# A nanobody against a Pseudopedobacter GCN5-related N-acetyltransferase

Charged side chains are costly to bury unless they find partners. This site on a GCN5-related N-acetyltransferase from Pseudopedobacter mixed helical glutamates and arginines with nonpolar patches and exposed loop backbone, so a binder had to reconcile close packing with polar pairing.

Target sequence: MDIQKVNNAAHPFFDEFWQVYNDSFPQEEKRNVLQQTEIFSKPEYSLDIYLEEGALKGFLAYWSFPNFIFIEHLAITKSGQGKGLGNIILSDFINEHDLPIILEIEHPKDETCVRRLRFYERVGFKNNTYRHYQPAFIKGNAPLSLTILSYPNPISEKLYLGFCKLQQEIVMNHEN

Starting nanobody: EVQLVESGGGLVQAGGSLRLSCVASGIIFDMEYLAWYRQPPGNERDWVATISESITYYADSVKGRFTVSRDNAKNTLYLQMNSLEPEDTATYYCWDFDNNIWGQGTLVTVSS

Co-folded model of the target and the binder:
Amino acid sequence: MDIQKVNNAAHPFFDEFWQVYNDSFPQEEKRNVLQQTEIFSKPEYSLDIYLEEGALKGFLAYWSFPNFIFIEHLAITKSGQGKGLGNIILSDFINEHDLPIILEIEHPKDETCVRRLRFYERVGFKNNTYRHYQPAFIKGNAPLSLTILSYPNPISEKLYLGFCKLQQEIVMNHEN
Amino acid sequence: EVQLVESGGGLVQAGGSLRLSCVASGIIFDMEYLAWYRQPPGNERDWVATISESITYYADSVKGRFTVSRDNAKNTLYLQMNSLEPEDTATYYCWDFDNNIWGQGTLVTVSS
């Protein structure tokens, strides 16, 4: 499986990525295209796309900070589903990094959310009990209550507060 | 076929405690994810808590007051409810993710 880094909206696979991005996440959990283009200029941000025989199979969007990695979005395309690609991508990512990995999921309140929780727990992610609110992507919207998962262990309060600060100040800091 | 039966509901004073049970007729260790929901009178069903094997997840409204647990030997899921408030009044349901099966519910009424 071929891995490519997408650094800007001119990338040959950006339009295909963008369609999968919009199809994979609800409106309140994603950026508009202007915001997405803006964050490509941030040195902490990375977007990896996964290709098989020239076809997009998935992507991993993440932020690298000195003390932790934050996975913002992981999605597998319709054509890539049913092959365990999500597990492969995430397991390979974990093996390539030495830092704690933090991510957010919807609370496990329905079948779709429980399926996502099961996926991360089987990979080895751990629950955190913080009352967590993700800042809104759209200025003026209410923060979103989410579950914090981390690998390989639950994170300390110090690390959690550091994550919240960087999420507010860098991840969610948009001009658009 | 798996069946889930809730029990332990009743009338309790505000500030009180109550323990609900959900007994499964199947093998509970084949049920990787179990959950509690509640439906207040005249309202939609709300998520309360989810348990995987030993890891628990709670709605913000019940965090610190409710505890979910499971006893695989008894095929039973529990919900310990402490510091009950009138807004906790609801019919409580258990749900099995793996089989997509609901119990019939047990009514909890919290009086002031």

All structures and changes in binding came from computation, and none was measured. Numbering is sequential along each chain rather than by antibody convention. Residues discussed up to position 100 belong to the binder, and higher ones to the target. Each candidate was compared with the working design, the best so far.

(1) Variant Y57H+D98N, scored against the target, showed a large loss in predicted affinity. In CDR2, Y57 had lain against the target's P108, L117, E121, N127 and T147, hydrogen bonding to E121, while D98 in CDR3 had formed a salt bridge with R118. The candidate had no reliable pose. The smaller ring, the lost charge or both could have been responsible.

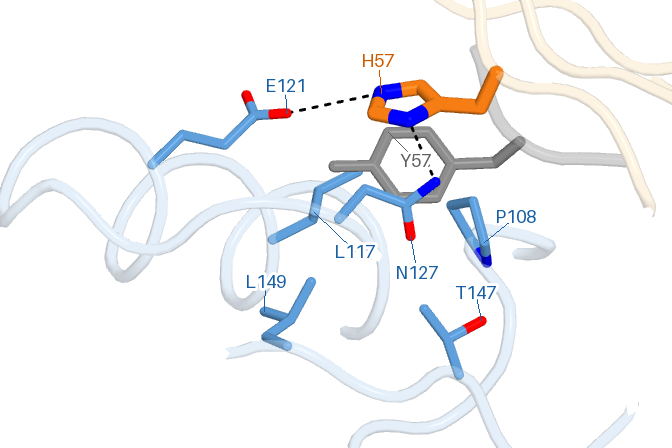
Y57H near P108, L117, E121 and T147, with the old side chain gray, the new one orange and target residues blue. These views use one predicted model apiece and draw its polar contacts as dashes; the description keeps to bonds found in a majority of the models.

(2) The short version for Y33K+T50R was much weaker predicted binding. Y33 in CDR1 had covered the target's V114, L117, R118 and E121, and T50 in CDR2 had hydrogen bonded to the P108 backbone. No dependable pose emerged, suggesting that at least one long cation suited these partly nonpolar surroundings poorly.

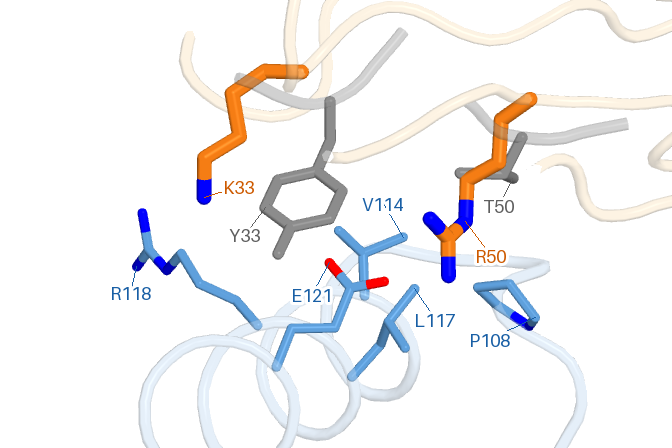
Y33K+T50R laid onto the earlier pose, near P108, V114, R118 and E121.

(3) Given Y57N alone, predicted binding dropped, and the binder could not be placed with confidence. Asparagine could still offer hydrogen bonds, but probably lacked the reach and surface to span the target's P108, L117 and T147.

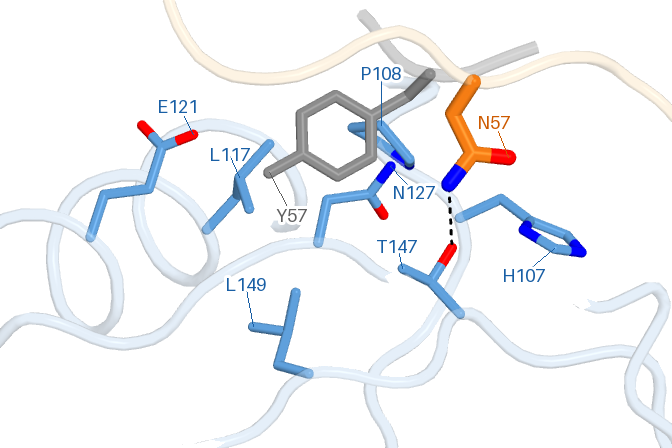
Y57N near P108, L117, N127 and T147.

(4) Variant F97G showed a large loss in computed affinity. This CDR3 phenylalanine had rested on the target's E111, V114, R115 and R118. Glycine removed that surface and may have loosened the loop, leaving no trustworthy pose.

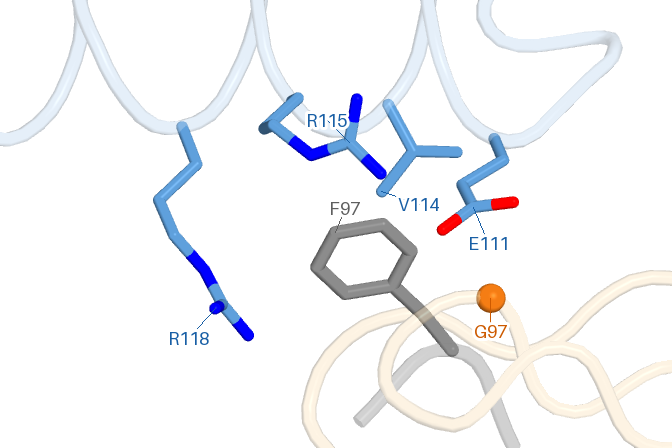
F97G near E111, V114, R115 and R118.

(5) For E32D+E53P, the forecast was better binding. Shortening residue 32 in CDR1 gave up a salt bridge with the target's R122, and T56 lost its backbone hydrogen bond to N127. Residue 53 in CDR2 made no steady contact before or after. The contacts did not explain the gain, though proline may have stiffened the loop. Both mutations entered the working design.

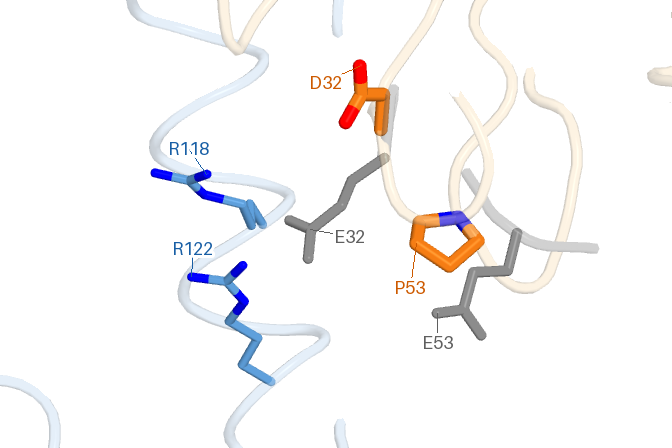
E32D+E53P with the target's R118 and R122.

(6) With I28T+N100Y, predicted binding rose. Residue 28 in CDR1 stayed clear of the target. In CDR3, N100 had only grazed E111, whereas tyrosine packed against it and formed a hydrogen bond. Framework K63 gained bonds to the target's T129 and R131, while S52 lost its bond to E121. Tyrosine offered a plausible explanation, but was not tested alone. Both mutations were kept.

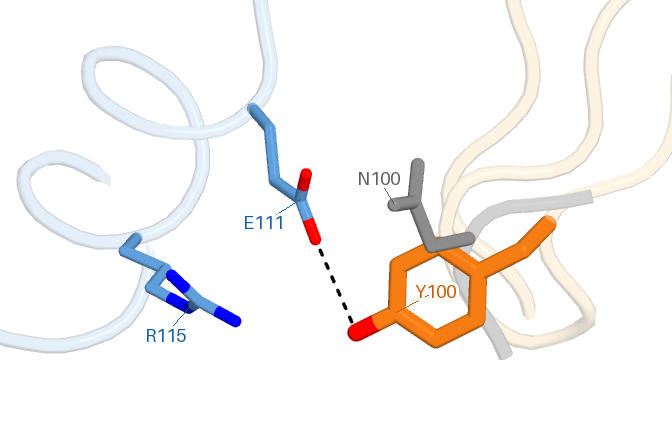
N100Y near E111 and R115.

(7) Variant T50V+Y100I suffered a large loss in predicted affinity and had no reliable pose. Valine resembled threonine in shape but lacked the hydroxyl to bond with the target's P108 backbone, and isoleucine could not hydrogen bond to E111. Either loss might have mattered.

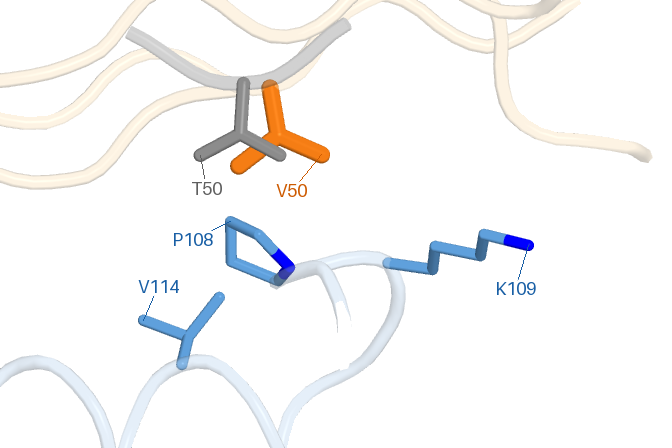
T50V near P108, K109 and V114.

(8) The short version for I55G was better predicted binding. This CDR2 isoleucine had leaned on the target's N127, which glycine scarcely reached. Around E121, however, S52 and the S54 backbone gained hydrogen bonds and Y33 gained packing, although Y57 lost its bond. Glycine perhaps let the loop settle differently against the helix. It joined the working design.

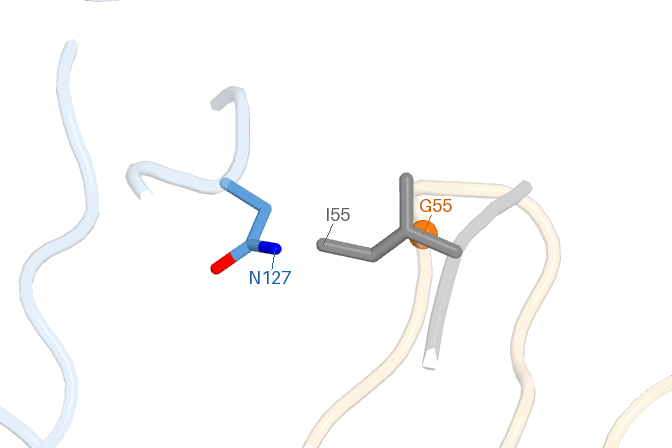
I55G beside N127.

(9) Given S52I, predicted binding dropped steeply. The CDR2 serine had hydrogen bonded to the target's E121, whereas isoleucine only brushed L117 and E121. Framework W47 also lost its hold on P108, suggesting that the added bulk disturbed the wider fit.

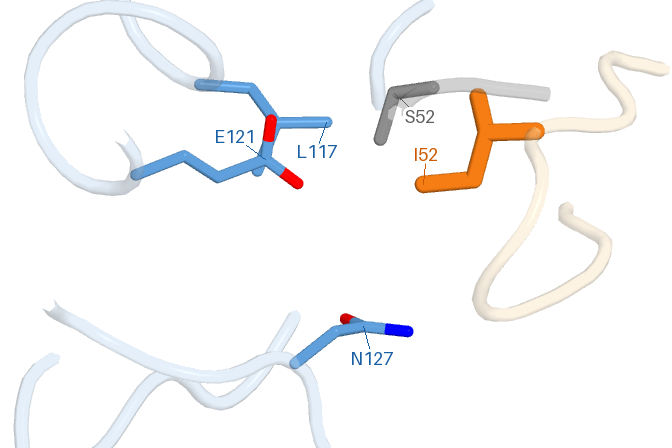
S52I near L117, E121 and N127.

(10) Variant S52K showed a large loss in computed affinity. Lysine might in principle have replaced serine's hydrogen bond with a salt bridge to the target's E121, but no credible pose was found. Size again appeared to be the obstacle.

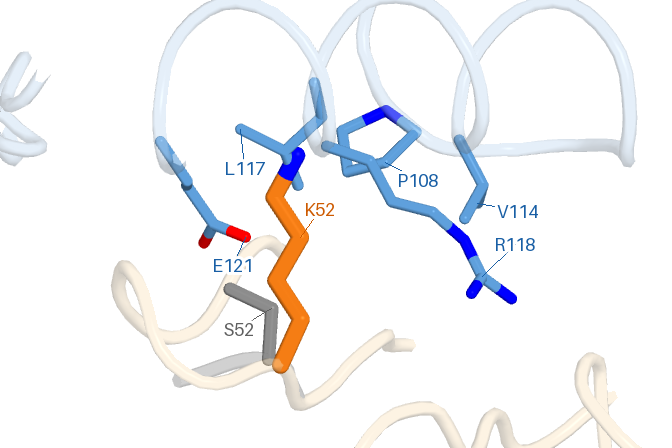
S52K laid onto the earlier pose, near L117, R118 and E121.

(11) For S52H+S54F, the forecast was much weaker binding. Histidine preserved a hydrogen bond to the target's E121, but F54 made no steady contact where this CDR2 serine had engaged E121 through backbone and side chain. The pose shifted, and either ring could have been the cause.

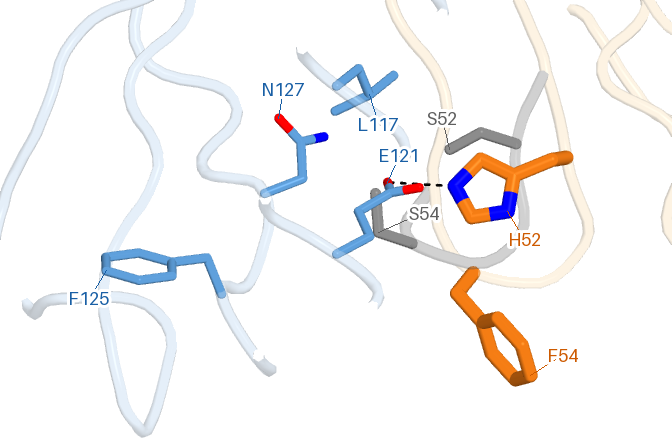
S52H+S54F near L117, E121, F125 and N127.

(12) With S54R alone, predicted binding fell sharply. Despite its complementary charge, arginine kept none of serine's contacts with the target's E121. K63 also lost its bonds to the T129 and Y130 backbone, and Y100 its packing on E111. A large residue here seemed to unsettle distant contacts too.

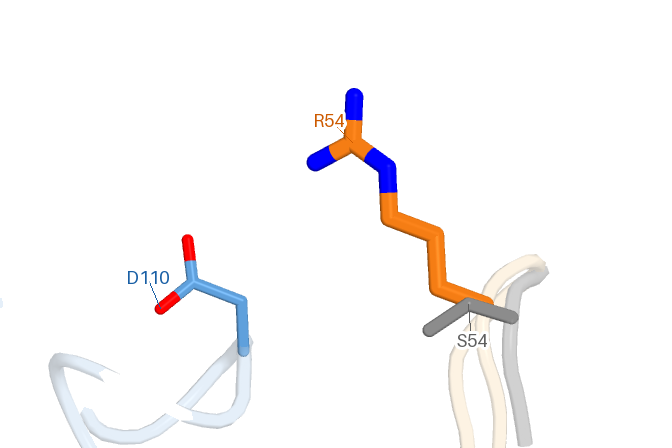
S54R and the target's D110, with the old binder laid onto the new pose.

(13) Variant G55I+Y57L showed a large loss in predicted affinity. The restored isoleucine touched the target's E121 and N127, but leucine retained only P108 and T147, giving up L117 and N127. Framework D60 lost its salt bridge with R131. Both mutations were suspect, since one reversed an earlier gain and the other removed a broad ring.

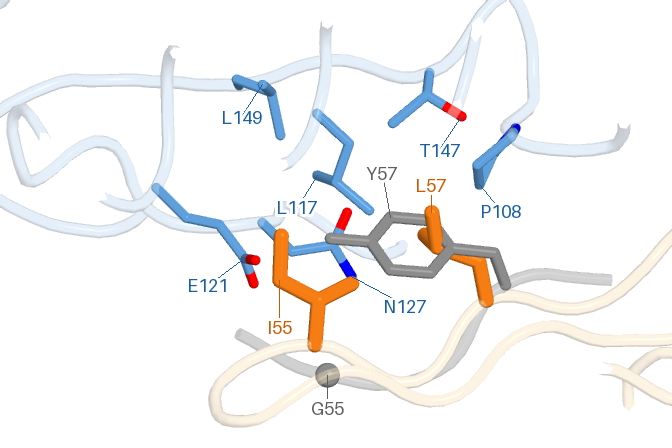
G55I+Y57L near P108, L117, E121, N127 and T147.

(14) The short version for Y33W+T56W was weaker predicted binding. W33 covered the same target helix as tyrosine and added L117, but lost the hydrogen bond to E121. In CDR2, W56 merely kept the backbone bond to N127 that threonine had regained. S54 lost some contact with E121, and D60 its salt bridge. Extra aromatic surface apparently failed to compensate.

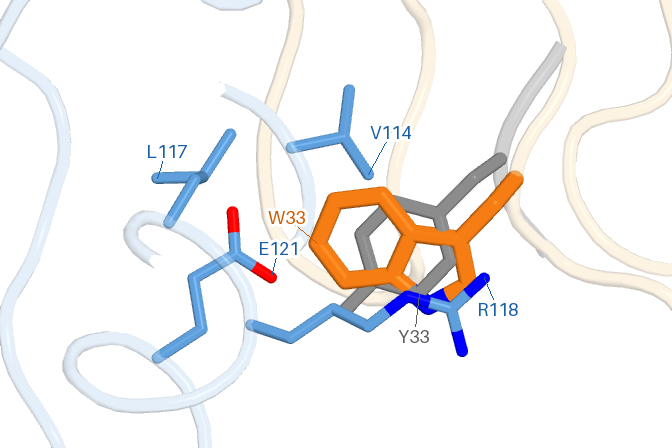
Y33W near V114, L117, R118 and E121.

(15) Given G55F, predicted binding stayed about level. Phenylalanine packed on the target's K126 and N127, Y33 reached L117 and Y57 bonded to E121 again, while S54 lost its E121 contacts. These changes seemingly cancelled, so bulk alone could not explain isoleucine's disadvantage here. The working design kept glycine.

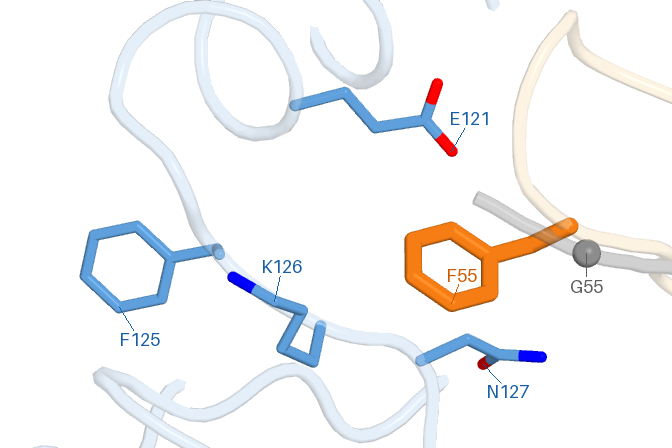
G55F near E121, K126 and N127.

(16) Variant Y33E+D98Q showed a large loss in computed affinity, with no dependable pose. Glutamate replaced a ring with a negative charge near the target's E121, and glutamine could not sustain the salt bridge with R118. Either could account for the result.

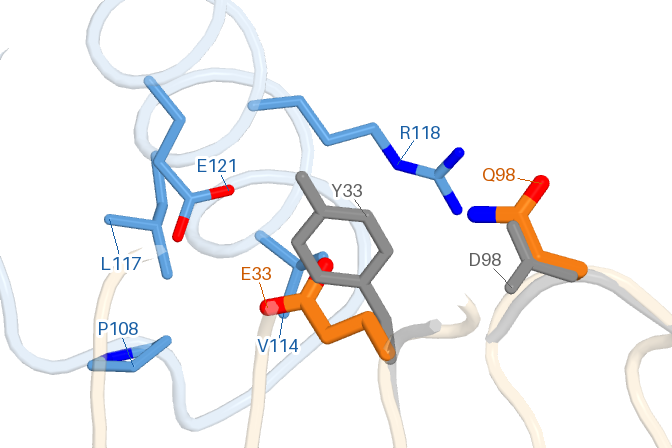
Y33E+D98Q laid onto the earlier pose, near V114, R118 and E121.

The best design was candidate 8, carrying I28T+E32D+E53P+I55G+N100Y. Its modelled interface was confident, and it was predicted to bind far better than the starting nanobody.

Final sequence: EVQLVESGGGLVQAGGSLRLSCVASGITFDMDYLAWYRQPPGNERDWVATISPSGTYYADSVKGRFTVSRDNAKNTLYLQMNSLEPEDTATYYCWDFDNYIWGQGTLVTVSS

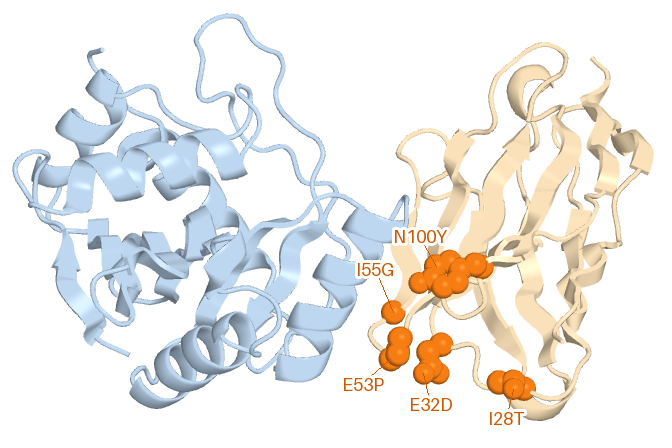
The final complex, with the target pale blue, the binder pale orange and side chains that differ from the start shown as orange spheres.

The predictions favored aromatic coverage with well-placed polar groups. The clearest cases were Y57 across the target's P108, L117 and T147, and F97 against E111 and V114. Tyrosines at 33 and 100, bonding to E121 and E111, and aspartate at 98, paired with R118, were also favored, though tested only in paired mutations. Y37, W47 and T50 held the backbone of the target's P108 and K109, while D60 and K63 engaged the loop around R131.

Beside the target's E121, the predictions favored small serines at 52 and 54, with glycine or phenylalanine at 55. They argued against bulky replacements for those serines, even positively charged ones, and against shrinking the rings at 57 and 97.